User: The target is PulF, a type II secretory pathway component from Rhodobacterales, possibly a single domain: MTEEKKPKRPQQVFTLVIEVGRCAGDGLPKGATGAALMCYASGVDEAEAVRETVALLKTADMAPLDVSGYGTLEERLANGDEIDAEERALMQRALAENSVVVAQVTPFYD

The starting nanobody, numbered sequentially along its chain: DVQLVESGGGLVQPGGSLRLSCAASGRTFSAYDMGWFRQAPGKAREFVVAISWDGDTYDAVSLEGRFTISRDNAKNTVYLQINSLRPEDTAVYYCASLHLVPDDGGEILPIPLYWGQGTLVTVSS

This is the structural model for those sequences.
């Protein structure tokens, strides 16, 4: 008899895009006015994933200005997104470490 | 969440070599990209070299391959081998955990998250 239980709200990996402005020491390219950062964040819900992501970016001396949520892995697949092996690996990394992975930076040059 | 402790700094003569170590604790080391930065007196901190979580390396072109990074995931340690030391290499060397993130032009940006306390390297004749 096996009683393997899972949490009712297990950790999931959320895809988030964070718009950041500029701060001294933020590591963004010279001349950029800000950036969009694609992140994979572990959380039991989107609110937790967002809080953890914002906290991490502030640790990196960045200035988060806005957040767009794109859902969990399951939700993205249900919406028809194609998620290749590299992206899945980054999502697994975020989930396994209960952390946030910054997957891509897109600088703005307005 | 991640604590980083550098060691191995000291006084060396020009042309010498030095090996720095960075011991990581906290969250699982193998999940992070790692890197080394340095800061000479009165100058901005600058990127030296990084190694991805899966072992690829990225170095600052201006350093002419004299700096080699490696990692030992079993020991949660990152190493920096510095060869052919020059007086202009004098700086405080910082270990960092970071994300190596591609931009839309394909260039890899090191985005630092956590910093060590630094270890001083002095190159003097």
């Amino acid at each position: 008899m096996t009683e393997e239980k899972k949490p009712k709200r297990p950790q999931q990996v959320f895809t988030l895009v964070i718009e950041v402005g500029r701060c001294a020491g933020d590591g963004l390219p010279k001349g950029a006015t800000g950036a969009a950062l694609m992140c994979y964040a572990s959380g039991v819900d989107e609110a937790e994933a967002v809080r953890e992501t914002v906290a991490l970016l502030k640790t990196a001396d960045m200035a988060p200005l806005d957040v767009s949520g794109y859902g969990t892995l399951e939700e993205r697949l249900a919406n028809g997104d194609e998620i290749d092996a590299e992206e899945r690996a980054l999502m697994q990394r975020a989930l396994a470490e209960n952390s946030v992975v910054v997957a891509q930076v897109t600088p703005f040059y307005d | 969440d991640v604590q980083l402790v550098e060691s191995g700094g000291g006084l060396v003569q020009p042309g010498g070599s030095l090996r720095l170590s960075c011991a990581a604790s906290g969250r699982t080391f193998s999940a992070y990209d790692m890197g080394w930065f340095r800061q000479a007196p009165g100058k901005a901190r600058e990127f030296v070299v990084a190694i991805s979580w899966d072992g690829d390396t990225y170095d600052a072109v201006s350093l002419e391959g004299r700096f080699t990074i490696s990692r030992d995931n079993a020991k949660n340690t990152v190493y920096l081998q510095i060869n052919s030391l020059r007086p202009e290499d004098t700086a405080v060397y910082y270990c960092a955990s970071l994300h190596l993130v591609p931009d839309d032009g394909g260039e890899i940006l090191p985005i630092p998250l956590y910093w060590g306390q630094g270890t001083l390297v002095t190159v003097s004749s």

Advisor: All structures and effects on binding here are a model's predictions, not measured results.

User: Does L109Y make the binder bind the target better?

Advisor: No, predicted binding stays about the same. In the binder's CDR3 loop, tyrosine rests against target P29 and V105 just as leucine does, so the larger ring seems to add little. The starting sequence remains the working design.

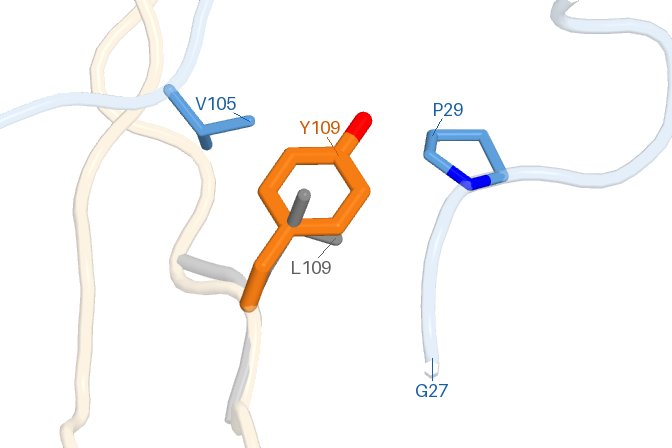
L109Y beside target G27, P29 and V105, with the old side chain gray, the new one orange and the target's residues blue. Only one of the repeated predictions is pictured each time, with dashes for its possible hydrogen bonds; the description keeps to bonds found in a majority of the models.

User: Is my colleague right that P102V binds more poorly than the working design?

Advisor: Yes, far more poorly in the prediction. The backbone of P102, in CDR3, hydrogen-bonds to the backbone of target V105, in a strand. With valine, the model finds no convincing way to dock the binder. Proline's rigid ring may hold the loop in shape for that pairing, so it stays.

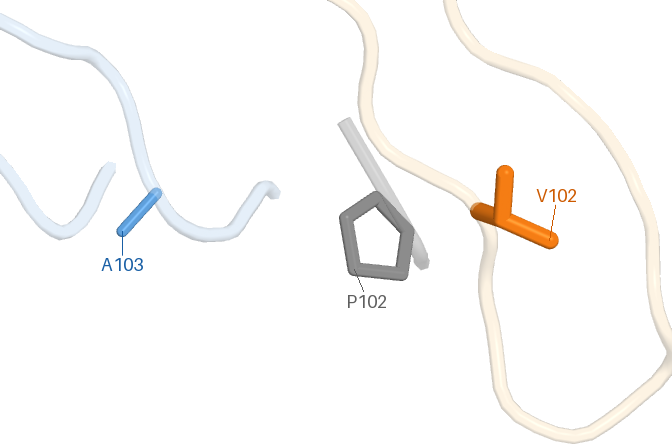
P102V with target A103.

User: Would the binder bind better or worse after L109N/Y114F?

Advisor: Much worse, by the model, and no reliable complex emerges. Asparagine puts a polar group where L109 meets target P29 and V105. Phenylalanine removes the hydroxyl from CDR3's Y114, which lies against target L56 and T59. Either swap could be responsible, and neither is kept.

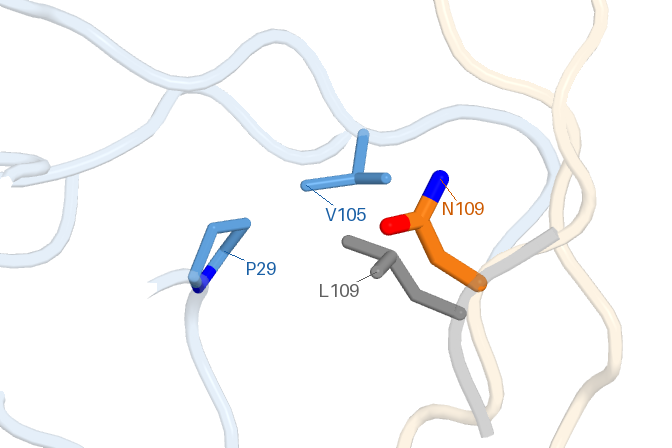
L109N with target P29 and V105.

User: Is D33T an upgrade?

Advisor: No, a large predicted downgrade, with the binder's placement left uncertain. D33, in CDR1, only grazes target R93, so direct contact hardly explains it. Perhaps its negative charge complements that arginine, which neutral threonine cannot do. D33 stays.

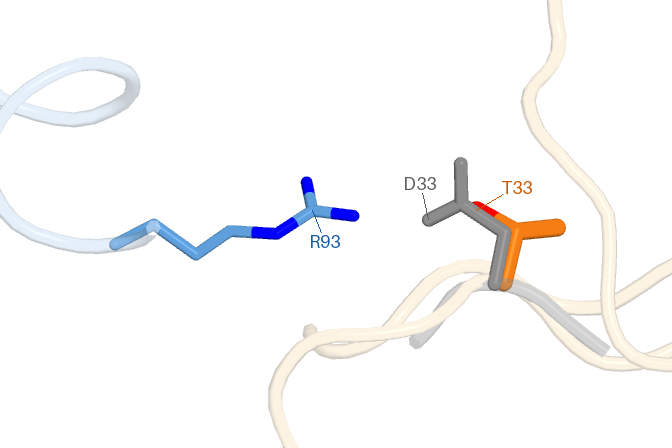
D33T laid onto the earlier design's pose, with target R93.

User: Does L113I improve binding?

Advisor: Yes, predicted binding goes up. Leucine at this CDR3 position touches target L56, while isoleucine reaches both L56 and T59. Its earlier branch probably suits that helix face. Binder P102 and D103 also gain backbone hydrogen bonds to target Q104. L113I enters the working design.

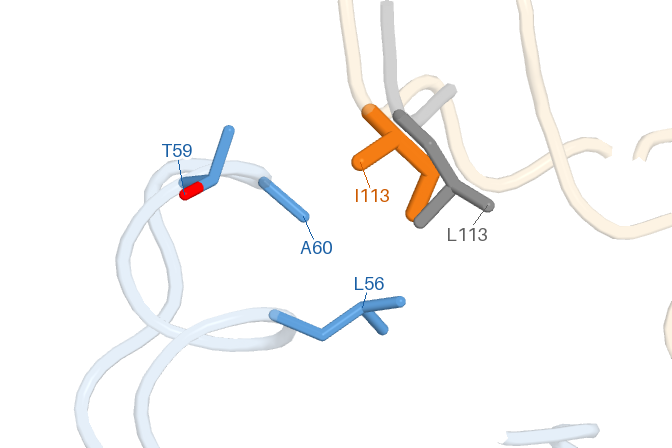
L113I with target L56, T59 and A60.

User: My colleague thinks I111L weakens binding. Is that true?

Advisor: No, it is predicted to bind more strongly. Isoleucine at this CDR3 position sits against target M62, whereas leucine only brushes target D26, G27, L28 and V102. Those light contacts don't explain the gain, though a new hydrogen bond from binder D104 to target Q104 may contribute. The swap is kept.

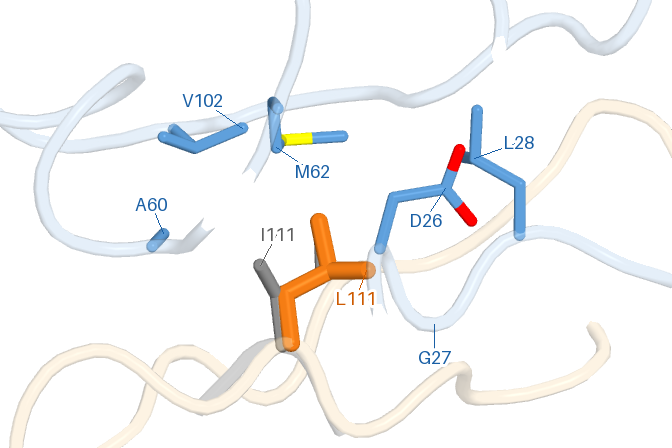
I111L with target D26, G27, L28, A60, M62 and V102.

User: Is binding better or worse after I113E?

Advisor: Worse, according to the model. Glutamate gives up isoleucine's packing against target L56 and scarcely reaches T59, probably because a charge suits this largely nonpolar patch poorly. Other contacts shift, with some gains, but binder A31 loses its packing with target E97, and binder W53 with target R93. I113 stays.

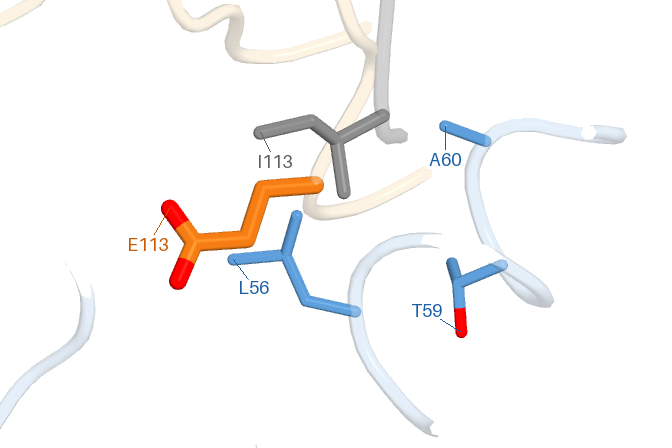
I113E with target L56, T59 and A60.

User: Would Y114D be an upgrade?

Advisor: No, the model makes it a steep downgrade. Tyrosine lies against target T59, which the short, charged aspartate hardly reaches. The helix seems to favor a broad side chain here, and Y114 is retained.

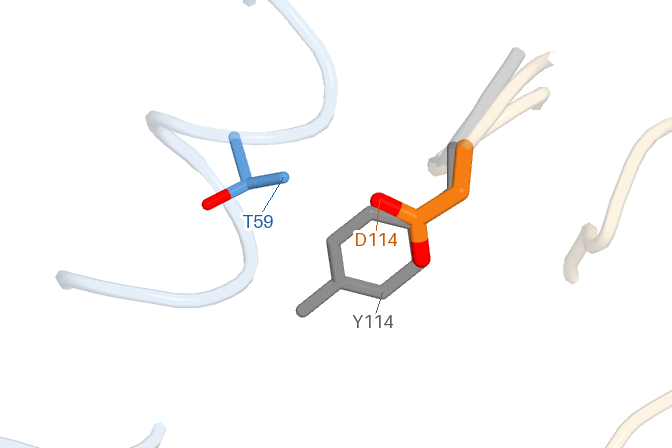
Y114D with target T59.

User: Does H99N/I113F make it bind better?

Advisor: Yes, computed binding improves. In CDR3, histidine's packing against target V101 and V102 gives way to a hydrogen bond from asparagine to the backbone of target V102. F113 covers target L56 and A60, where isoleucine covers L56 and T59. Binder R27 also gains a hydrogen bond to the backbone of target E97, and binder Y114 gains contact with target L56. The credit can't be divided, and both swaps join the working design.

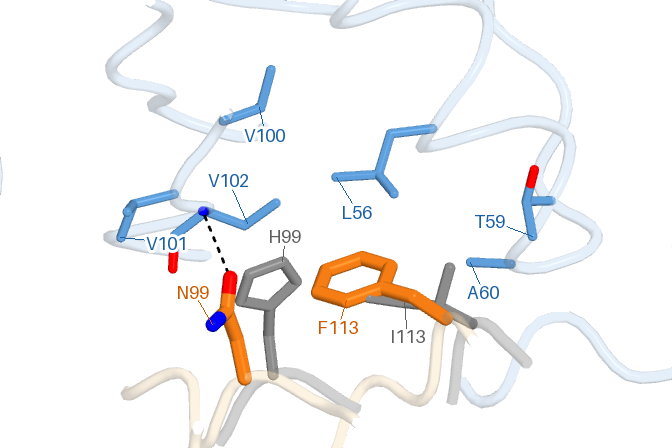
H99N/I113F with target L56, T59, A60, V100, V101 and V102.

User: Is it true, as my colleague suspects, that S30R binds more poorly?

Advisor: No, the prediction is stronger binding. Serine at this CDR1 position has no lasting contact with the target. Arginine is long enough to lie along target E97 and form a salt bridge with it, the likely source of the gain. Binder T28 loses its packing with that glutamate, while binder Y32 picks up target L56. S30R is carried forward.

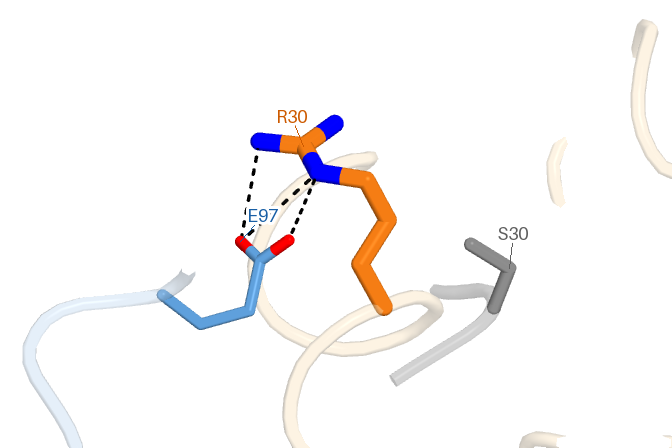
S30R with target E97.

User: Better or worse with A31R/F113M?

Advisor: Far worse, the model suggests, with no dependable docking. A31, in CDR1, nestles against target E97 and hydrogen-bonds through its backbone to target R93, so arginine may be too bulky there. Methionine removes the ring that F113 lays against target L56, A60 and V102. Either could do the damage, and both are dropped.

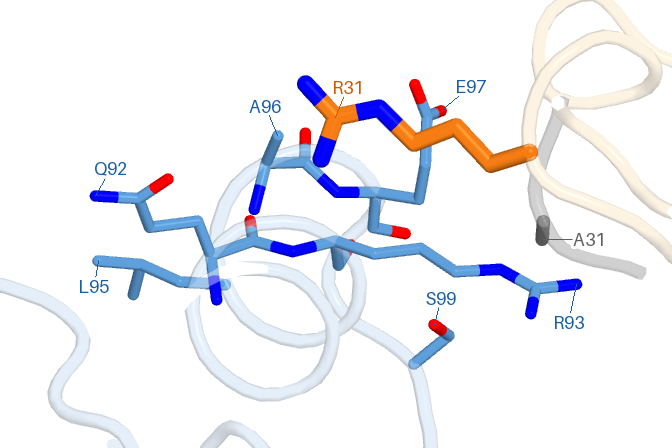
A31R laid onto the earlier design's pose, with target Q92, R93, L95, A96, E97 and S99.

User: Does Y114V count as an upgrade?

Advisor: No, it is a major downgrade in predicted binding. Tyrosine spans target L56 and T59, but valine holds no consistent contact, and binder R30 loses its salt bridge to target E97. With both aspartate and valine falling short, reach seems to matter here, and being nonpolar is not enough. Y114 stays.

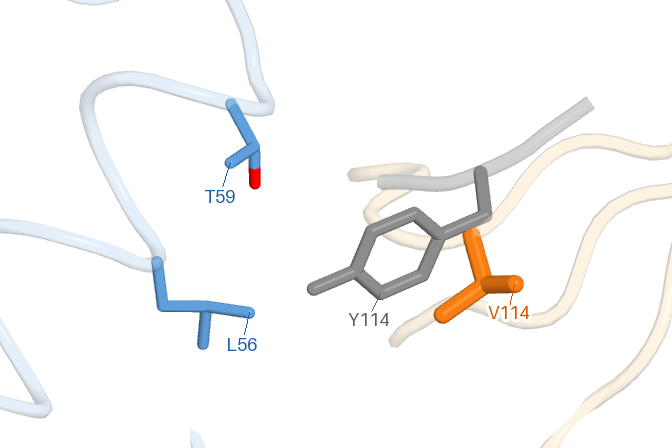
Y114V with target L56 and T59.

User: Does R27Y/F113M strengthen binding?

Advisor: No, it is expected to bind much worse. R27, in CDR1, hydrogen-bonds to the backbone of target E97 and N98, while tyrosine finds no stable partner. M113 keeps target L56 and A60 but loses V102, as does binder L111. F113M appears in both this pair and the earlier one, but never alone, so its share is unknown. The working design is unchanged.

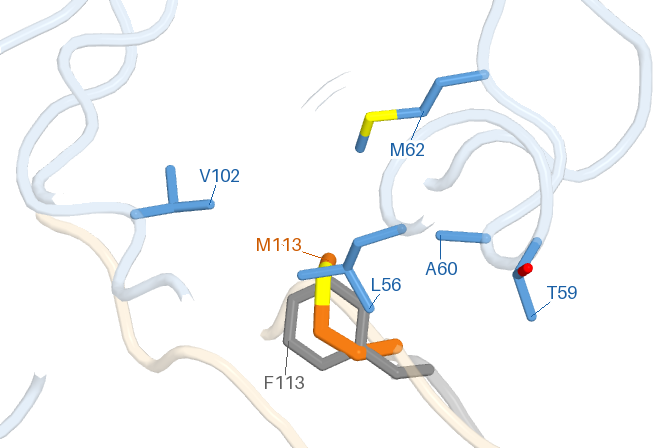
F113M with target L56, T59, A60, M62 and V102.

User: My colleague expects R30Y/N99R to bind more poorly. Is that so?

Advisor: Yes, the prediction agrees, by a wide margin. Y30 only skims target E97 and cannot replace the salt bridge. R99 bonds to the backbone of target V100 instead of V102, and brings a positive charge close to target R93. Binder R27 also loses both its hydrogen bonds. Lost attraction and added repulsion may each contribute, and neither swap is kept.

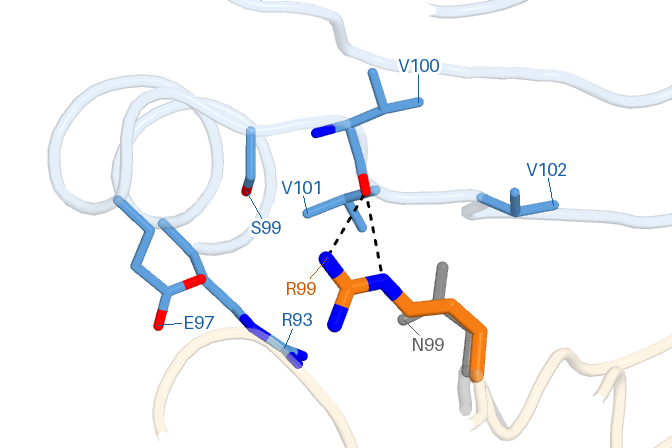
N99R with target R93, E97, S99, V100, V101 and V102.

User: Would N99S leave binding better or worse?

Advisor: Much worse in the model. Serine is polar too, but shorter, and it makes only faint contact with target V102, without the hydrogen bond to its backbone. This lone swap suggests that asparagine's amide has a useful reach to that strand. N99 stays.

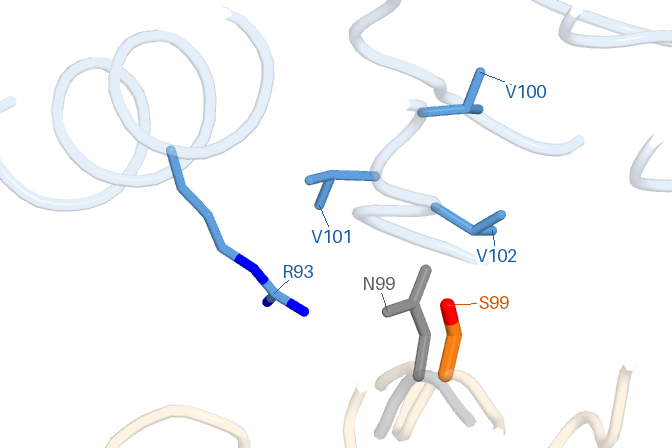
N99S with target R93, V100, V101 and V102.

User: Is N99Y/L109T an upgrade?

Advisor: No, a large computed downgrade. Y99 presses against target L56, R93, V101 and V102, and bonds to the backbone of target V100 instead of V102. T109 keeps little of leucine's contact with target V105. Binder R27 loses its hydrogen bonds, and binder R30 its packing with target E97. The bulky ring may displace CDR1, but the two swaps can't be separated. Both are dropped.

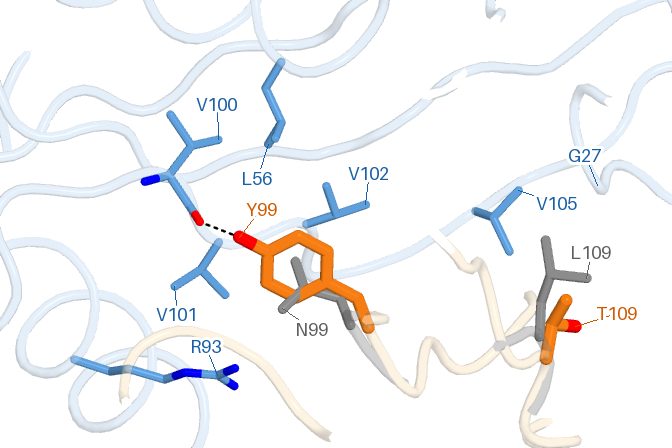
N99Y/L109T with target G27, L56, R93, V100, V101, V102 and V105.

User: Which design is best overall?

Advisor: The working design with S30R/H99N/I111L/L113F, which has a confidently modelled interface and is predicted to bind far better than the start: DVQLVESGGGLVQPGGSLRLSCAASGRTFRAYDMGWFRQAPGKAREFVVAISWDGDTYDAVSLEGRFTISRDNAKNTVYLQINSLRPEDTAVYYCASLNLVPDDGGEILPLPFYWGQGTLVTVSS

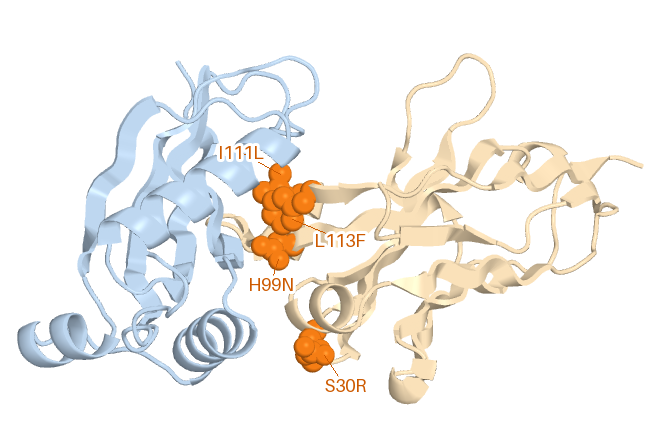
The whole final complex, with the target pale blue, the binder pale orange and the side chains that differ from the start as orange spheres.

User: What does this target want from a binder?

Advisor: The predictions favor a grip on three areas. Around target R93 and E97, they favor complementary charges: binder R30 pairs with E97, and binder D33 forms a salt bridge with R93 in the final model. Binder R27 bonds to the nearby target backbone, the small A31 sits close in, and W53 lies against target R93.

Along the target strand from V102 to T106, they favor well-placed hydrogen bonds, from binder N99, the backbone of the rigid P102, and D104. Binder V101, L109 and L111 add nonpolar packing, and tyrosine is tolerated at 109.

On the helix bearing target L56, T59 and A60, they favor large, mostly nonpolar side chains, here binder F113 and Y114.

In the binder, they argue against a negative charge at 113, a short side chain at 114, serine at 99, and giving up P102 or D33. Bulky residues at 31 or 99, and replacing R27, R30 or F113, also look risky, though that evidence comes only from paired swaps.